An arginine on a strand, its charged side chain in the company of leucines, valines and a methionine, is the most distinctive residue of the site considered here. The target is an NlpC/P60 domain-containing protein from Pseudomonadota, possibly a single domain of it, and the binder is a nanobody of 113 residues.

Target sequence: MHITPVFRSRTWQLTAALLITATLAGCGHSPSKSAPPSGHTYSPVAPADPAAASSVLMRALGLVGTPYRYGGNTPESGFDCSGLVTYVYRDMLALNLPRTSRELAAIQGPKIATDRLTAGDLVFFGDKGNVWHVGIYVGEGRFVHAPSTGGTVRLDYLDGPYWRNHYTGAKRVLR

Starting nanobody: DVQLQASGGGSVQAGGSLRLSCVASQNLPGIGVTGWYRQVPGSQRERVALIYGRLIAYAGSVEGRFTISRDNAKNSIYLQMNNLKPEDSAVYYCRAADYNDYWGQGTQVTVSS

Computed backbone of the complex, before any changes:
């Protein structure tokens, strides 16, 4: 089950939370996307297969700007969050990953500590016991994802106010 | 908004070198992705090189010949192109992406046999 019930409004709210003193009329401005406060340090852990990680990174970054589409899994139709992941890994590495964010989070493998993240790891978001979002970690606390209806594939920060509060873990799908 | 200005293209003989430059109109995002793409008329743009933090990736066809670098003090990214081949002829575009996706206007590279 992959549920994205709040992405469109929560994405909007995330950007507003960075403007603490400007929250009069419903967080009036959609705040600019700025670098998060340096509250968490990400160690530069090298991927075990740098060529595979670079291939995934290059492909995902090339898809920035592609419209979000619920159920979408191609550049032509647009992507939902897990559709972007499955497309990139299939296209670049011939890896057939599960289609939903919940299934991706259930992939067998060790839990990855935040300070051990490497490029190509999948990062997951949700509410207690319910994963509803996934992205591709690209290093330095950033991930690429298809966020929600009305949005496009983009970069975000794990330590951003919204995403930090919903982070549930990571899975390594590259060797 | 960030505006990107690409330059440094031109005509060279095979085996020659060129250095492409891309200057941003204001500070590039500190952790955004930047890179170079190229396009031959009638084809889709292809990725040539990307730089994100310390991560650098090259297309296989240019690895070992091209070097991407970034100078944050000058708001610039560069592509050093060595041992150029006729197959490298294209319009080269720089790109910067964070929340927004910015493209330069392109600079023509022509490599003659």
């Amino acid at each position: 089950m992959h549920i994205t019930p709040v992405f469109r409004s929560r994405t909007w709210q995330l950007t507003a939370a960075l403007l603490i003193t400007a929250t009069l009329a419903g967080c009036g401005h959609s705040p600019s996307k700025s670098a998060p406060p340096s509250g968490h340090t990400y160690s530069p852990v090298a991927p075990a297969d740098p060529a595979a990680a670079s291939s995934v990174l290059m492909r995902a970054l090339g898809l920035v700007g592609t419209p979000y589409r619920y159920g979408g899994n191609t550049p032509e139709s647009g992507f939902d969050c897990s559709g972007l992941v499955t497309y990139v890994y299939r296209d670049m590495l011939a890896l057939n990953l599960p289609r939903t964010s919940r299934e991706l989070a259930a992939i067998q493998g060790p839990k990855i500590a935040t300070d051990r993240l490497t490029a190509g790891d999948l990062v997951f978001f949700g509410d207690k016991g319910n994963v509803w979002h996934v992205g591709i970690y690209v290093g330095e606390g950033r991930f690429v994802h298809a966020p929600s209806t009305g949005g496009t594939v983009r970069l975000d920060y794990l330590d951003g106010p919204y995403w930090r509060n919903h982070y549930t873990g990571a899975k390594r799908v590259l060797r | 908004d960030v505006q990107l200005q690409a330059s440094g293209g031109g005509s060279v003989q095979a085996g020659g070198s060129l250095r492409l430059s891309c200057v941003a109109s204001q500070n590039l995002p500190g952790i955004g992705v930047t890179g170079w793409y190229r396009q031959v008329p009638g084809s889709q743009r292809e990725r040539v090189a990307l730089i994100y933090g310390r991560l650098i990736a090259y297309a296989g066809s240019v690895e070992g010949r091209f070097t991407i670098s970034r100078d944050n003090a000058k708001n610039s990214i560069y592509l050093q192109m060595n041992n150029l081949k006729p197959e490298d002829s294209a319009v080269y575009y720089c790109r910067a992406a964070d929340y927004n996706d910015y493209w330069g206007q392109g600079t023509q590279v022509t490599v003659s046999s």

Both chains are numbered sequentially, without an antibody scheme. That arginine, R142, lies on the target's strands along with V138, G139, T152 and R154 to Y157. The site also includes helical L57, M58, L61 and G62, and loop residues such as V64, G65 and E140. All structures and outcomes come from computation, and none from experiment. Each variant is built on and compared with the best design so far, the incumbent. Initially this is the starting nanobody, which cannot be placed on the target with confidence.

Against the incumbent, A57->F + N100->T likely wins on predicted binding. A pose emerges in which F57, in CDR2, rests against target S54 and M58, while T100, in CDR3, makes no lasting contact. An aromatic ring suits methionine's flexible, nonpolar side chain and may provide an anchor, although the two mutations are not tested separately. Both are carried forward.

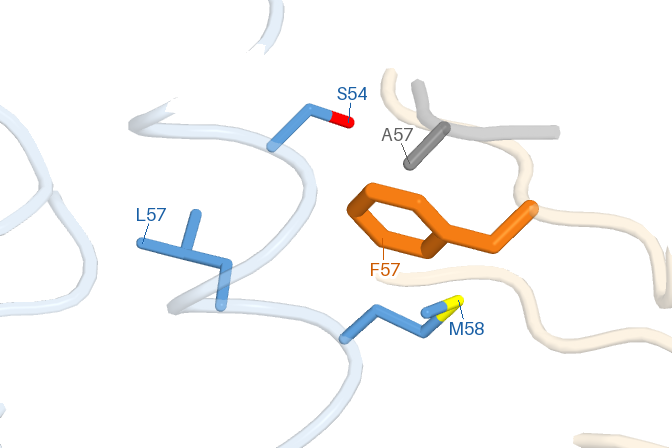
A57->F beside target S54, L57 and M58, with the old side chain gray, the new one orange and target residues blue. Only one of the repeated predictions is pictured each time, with dashes for its possible hydrogen bonds; the discussion ignores those that don't recur across predictions.

In essence, F57->L + Y99->L + D101->W pushes predicted binding sharply downward. In the incumbent, F57 meets target S54 and M58, while in CDR3 Y99 lies against target S32 and R154, and D101 against target G65. The variant has no reliable pose. Losing two rings or crowding the target loop with tryptophan could each be responsible.

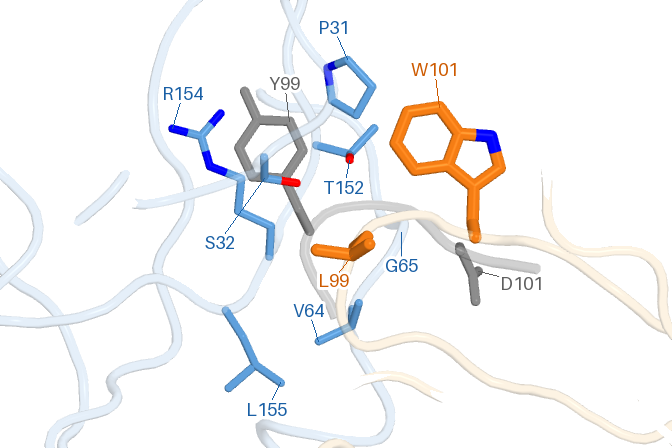
Y99->L + D101->W, overlaid on the earlier pose, near target S32, V64, G65 and R154.

Once G32->Y + Y52->I + D101->N is in the sequence, affinity is expected to be lower. Beforehand, G32 in CDR1 grazes target R142 and L155, Y52 in CDR2 contacts target L61 and V138 and hydrogen-bonds to the G139 backbone, and D101 meets target G65. Afterward the nanobody's placement is uncertain. Isoleucine cannot supply that hydrogen bond, but the added bulk or lost charge at the other positions may matter too.

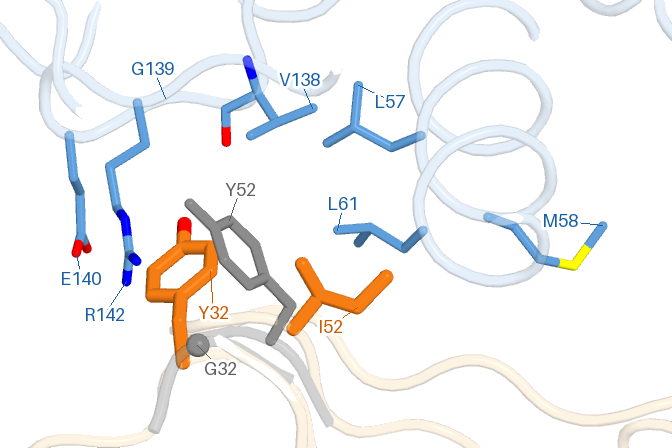
Y52->I + G32->Y, overlaid on the earlier pose, near target L61, V138, G139 and R142.

Little effect on affinity is expected from Y52->F + Y99->K. F52 loses the hydrogen bond to target G139, keeps L61 and V138, and reaches R142 and L155. K99 forms a salt bridge with target D156 but sits close to the like charge of R154. Gains and costs plausibly cancel, and the incumbent stays.

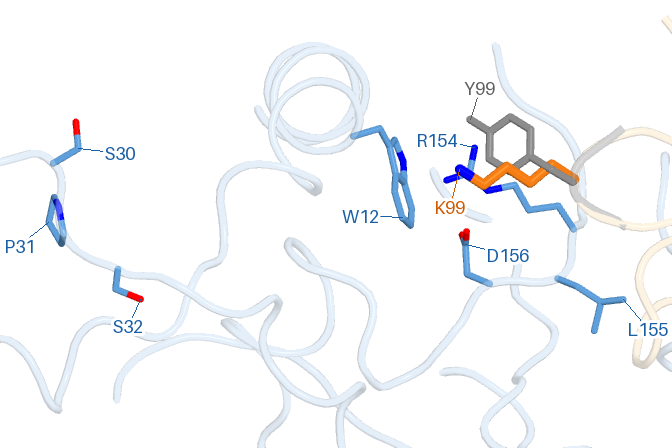
Y99->K with target S32, R154 and D156.

Introducing L50->H + Y99->K into the binder greatly lowers its predicted affinity. L50, in CDR2, had only brushed target M58, and Y99 had rested on target S32 and R154; now no dependable pose remains. Since the lysine is tolerated in the preceding variant, suspicion falls on polar histidine beside a nonpolar helical surface, though it is not tested alone.

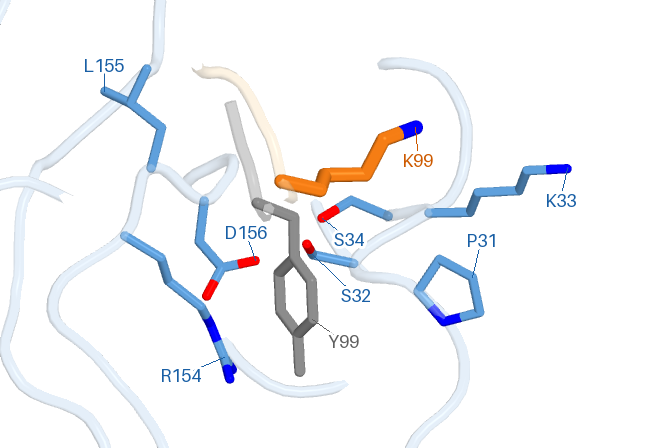
Y99->K, overlaid on the earlier pose, near target S32, R154 and D156.

Against the incumbent, L50->I + Y99->H likely ties on modelled binding. Binder position 50 exchanges a marginal contact with target M58 for one with L61. H99 replaces tyrosine's packing with hydrogen bonds to target D156 and the S32 backbone, while binder D98 loses its salt bridge to target R142. The new polar contacts may merely offset the losses, and neither mutation is kept.

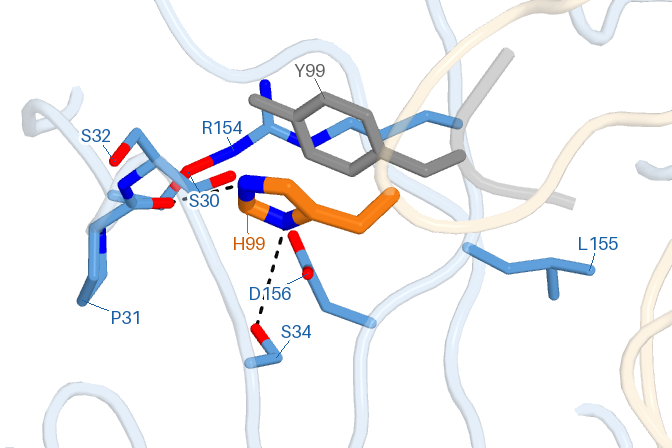
Y99->H among target S32, R154 and D156.

Taken together, Y52->L + Y58->I + D98->E pushes predicted binding upward. The pose shifts: L52 leaves target L61, V138 and G139 for R142 and L155, and binder position 58, in CDR2 and previously unengaged, gains a backbone hydrogen bond to target S54. E98 gives up aspartate's salt bridge to target R142 and backbone pairing with L155, only skimming V64, G65 and V153. Elsewhere, framework R47 settles against target R59 and M92, and binder L50 against target M58. The benefit may lie in this overall reseating, and all three mutations are retained.

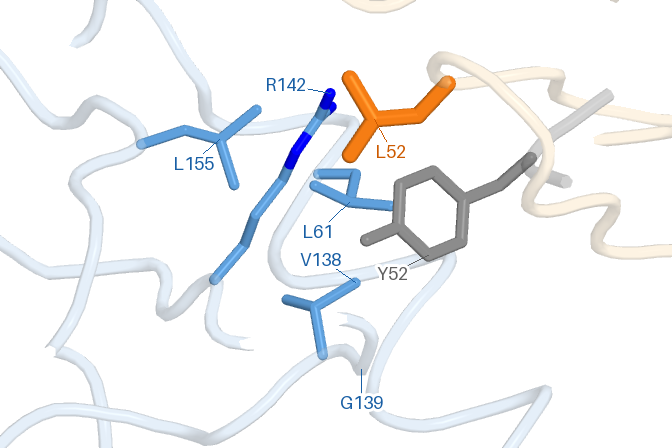
Y52->L with target L61, V138, R142 and L155.

With L52->Y + R95->W in the sequence, computed affinity is lower. Y52 recovers target L61, V138 and the G139 hydrogen bond. Binder R95, however, had hydrogen-bonded to the backbone of target L61, G62 and V64, whereas W95 scarcely reaches L61. The pose moves, adding contacts through binder L55 and E98 but removing others through R47 and L50. Arginine can donate to several carbonyls at once, which tryptophan cannot, so its loss is a plausible cause.

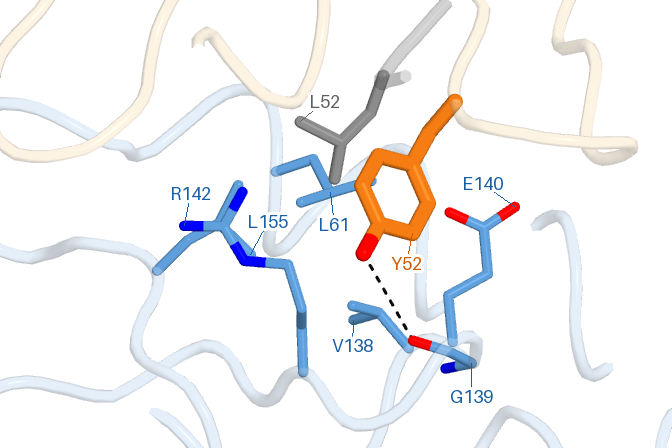
L52->Y with target L61, V138, G139 and R142.

The predicted effect of L52->F + Y99->W on affinity is strongly detrimental. The incumbent's L52 contacts target R142 and L155, and its Y99 lies against target P31 and R154, with a backbone hydrogen bond to T152. The variant cannot be placed reliably. Because F52 was tolerated earlier, the bulky indole seems the likelier difficulty.

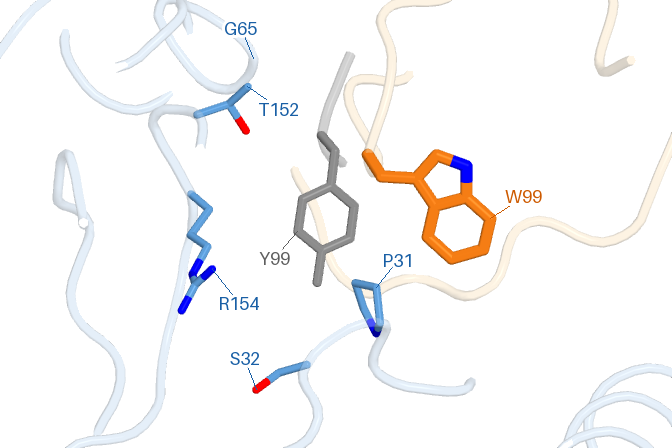
Y99->W, overlaid on the earlier pose, near target P31, T152 and R154.

Introducing A97->I + Y99->L markedly lowers the expected affinity. A97, in CDR3, had sat against target V64, and Y99 against target P31 and R154, but no convincing pose survives. Both variants carrying L99 fare badly, suggesting that leucine substitutes poorly for a flat ring beside the target's arginine, although each includes other mutations.

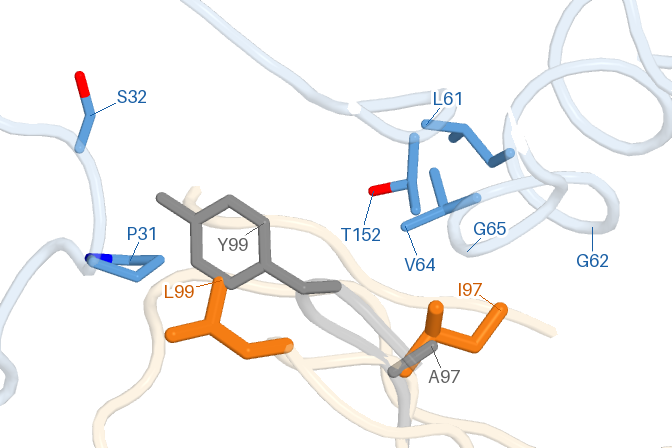
Y99->L + A97->I, overlaid on the earlier pose, near target P31, V64 and T152.

Compared with the incumbent, G32->D + L50->Y is predicted to win on binding. Where glycine had no stable contact, D32 forms a salt bridge with target R142 and touches L155. Y50 keeps leucine's contacts with target M58 and L61 and extends to G62. Charge pairing and broader coverage of the helix apparently outweigh two losses, binder L52's contact with target R142 and binder Y99's bond to target T152. Both mutations are adopted.

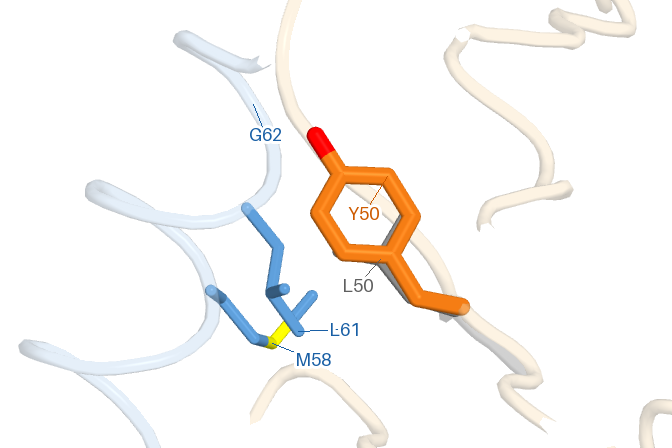
L50->Y beside target M58, L61 and G62.

Put simply, L52->F + A97->I pushes modelled binding far upward. The nanobody takes a different pose. Whereas L52 contacted only target L155, F52 spreads across target L57, V138, G139, E140 and R142. I97 turns alanine's glancing contact with target V64 into packing against V64 and L155. The larger hydrophobic side chains probably fill the interface more completely, and the pair is kept. Each appeared earlier in a losing variant that also replaced binder Y99, which suggests that their value depends on the surrounding sequence.

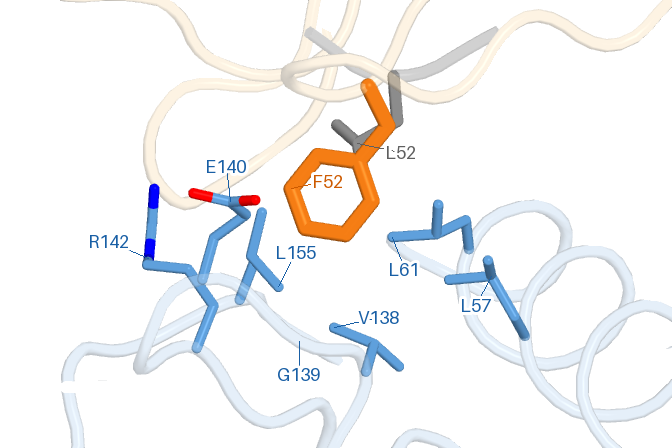
L52->F with target L57, V138, G139, E140 and R142.

Once G53->S + I58->Y is in place, predicted affinity is essentially unchanged. S53, in CDR2, adds a contact with target E140 that glycine lacked, while binder position 58 has no persistent partner before or after. Both positions appear peripheral in this pose, and the incumbent stands.

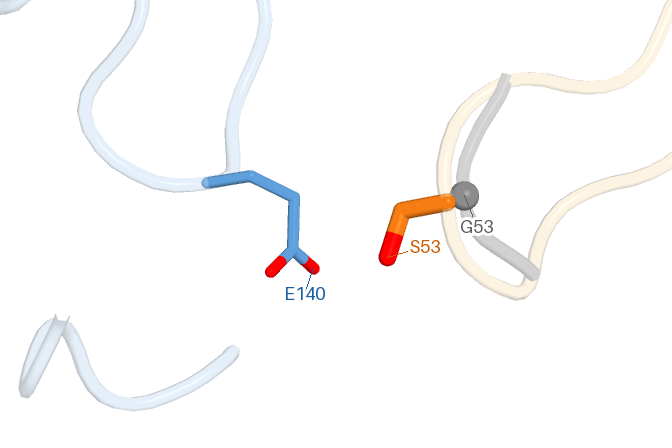
G53->S beside target E140.

The expected effect of D32->Q + R95->M on affinity is severely detrimental. Q32 still touches and hydrogen-bonds to target R142, but the salt bridge is gone. M95 loses arginine's hydrogen bonds to the backbone of target L61 and V64 and finds no replacement, and binder Y99 parts from target D156. Neutral side chains seem unable to reproduce these interactions, though the cost cannot be divided between the mutations.

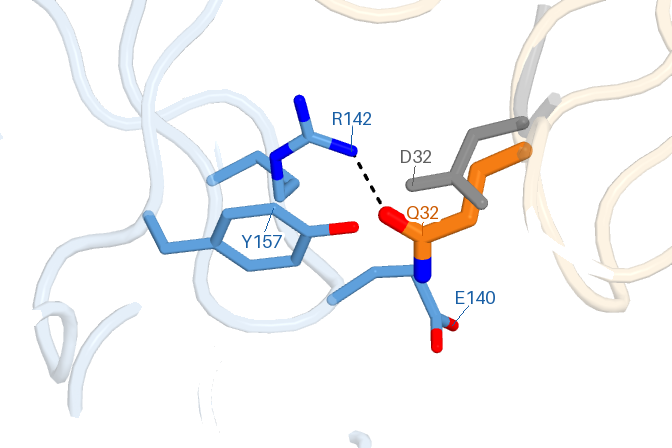
D32->Q with target E140, R142 and Y157.

Introducing G53->S + L55->T into the binder keeps its computed affinity about level. S53 gains both packing and a hydrogen bond with target E140, while T55, also in CDR2, drops leucine's faint contact with target L57. The extra bond brings no evident benefit, perhaps because water serves the glutamate equally well. Neither mutation is adopted.

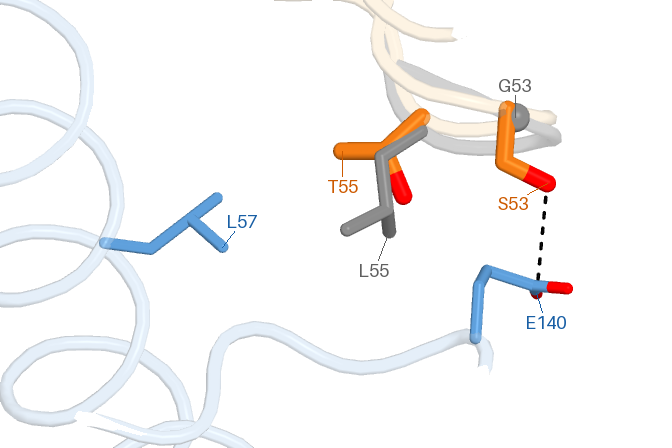
G53->S + L55->T with target L57 and E140.

The best design overall is therefore the variant that adds L52->F + A97->I, and it is predicted to bind far better than the start, with a confidently modelled interface. Relative to the starting nanobody it carries G32->D + L50->Y + Y52->F + A57->F + Y58->I + A97->I + D98->E + N100->T.

Final sequence: DVQLQASGGGSVQAGGSLRLSCVASQNLPGIDVTGWYRQVPGSQRERVAYIFGRLIFIAGSVEGRFTISRDNAKNSIYLQMNNLKPEDSAVYYCRAIEYTDYWGQGTQVTVSS

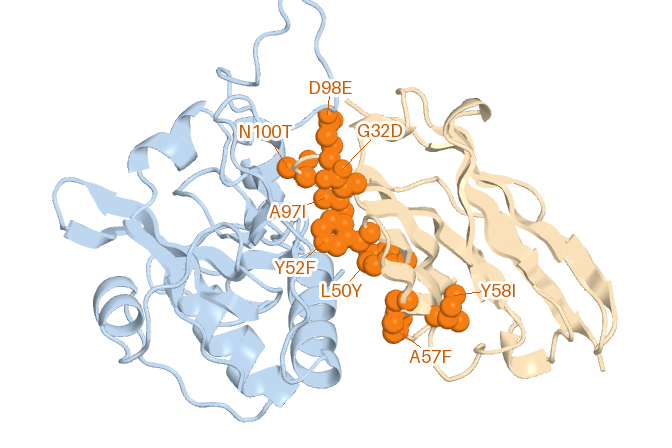
The whole final complex, with the target pale blue, the binder pale orange and side chains that differ from the start as orange spheres.

The predictions favor a binder that covers this target's nonpolar surface and secures it with a few specific polar interactions. Coverage comes from an aromatic ring at binder position 52 against target L57 and V138 to R142, another at 57 against target M58, and a branched aliphatic side chain at 97 against target V64 and L155. Binder V33 and R47 add packing against target L61 and M58, respectively. The favored polar partners are an acid at binder position 32, facing target R142, and an arginine at 95, donating to the backbone of target L61 and V64. Tyrosine suits binder position 99, where it lies along target R154, D156 and Y157 and pairs backbones with L155.

With the caution that mutations are always tested in combination, the predictions argue against neutralizing binder D32, replacing R95 with a hydrophobic residue, or placing leucine or tryptophan at 99 or histidine at 50. An additional polar contact with target E140 appears to offer little.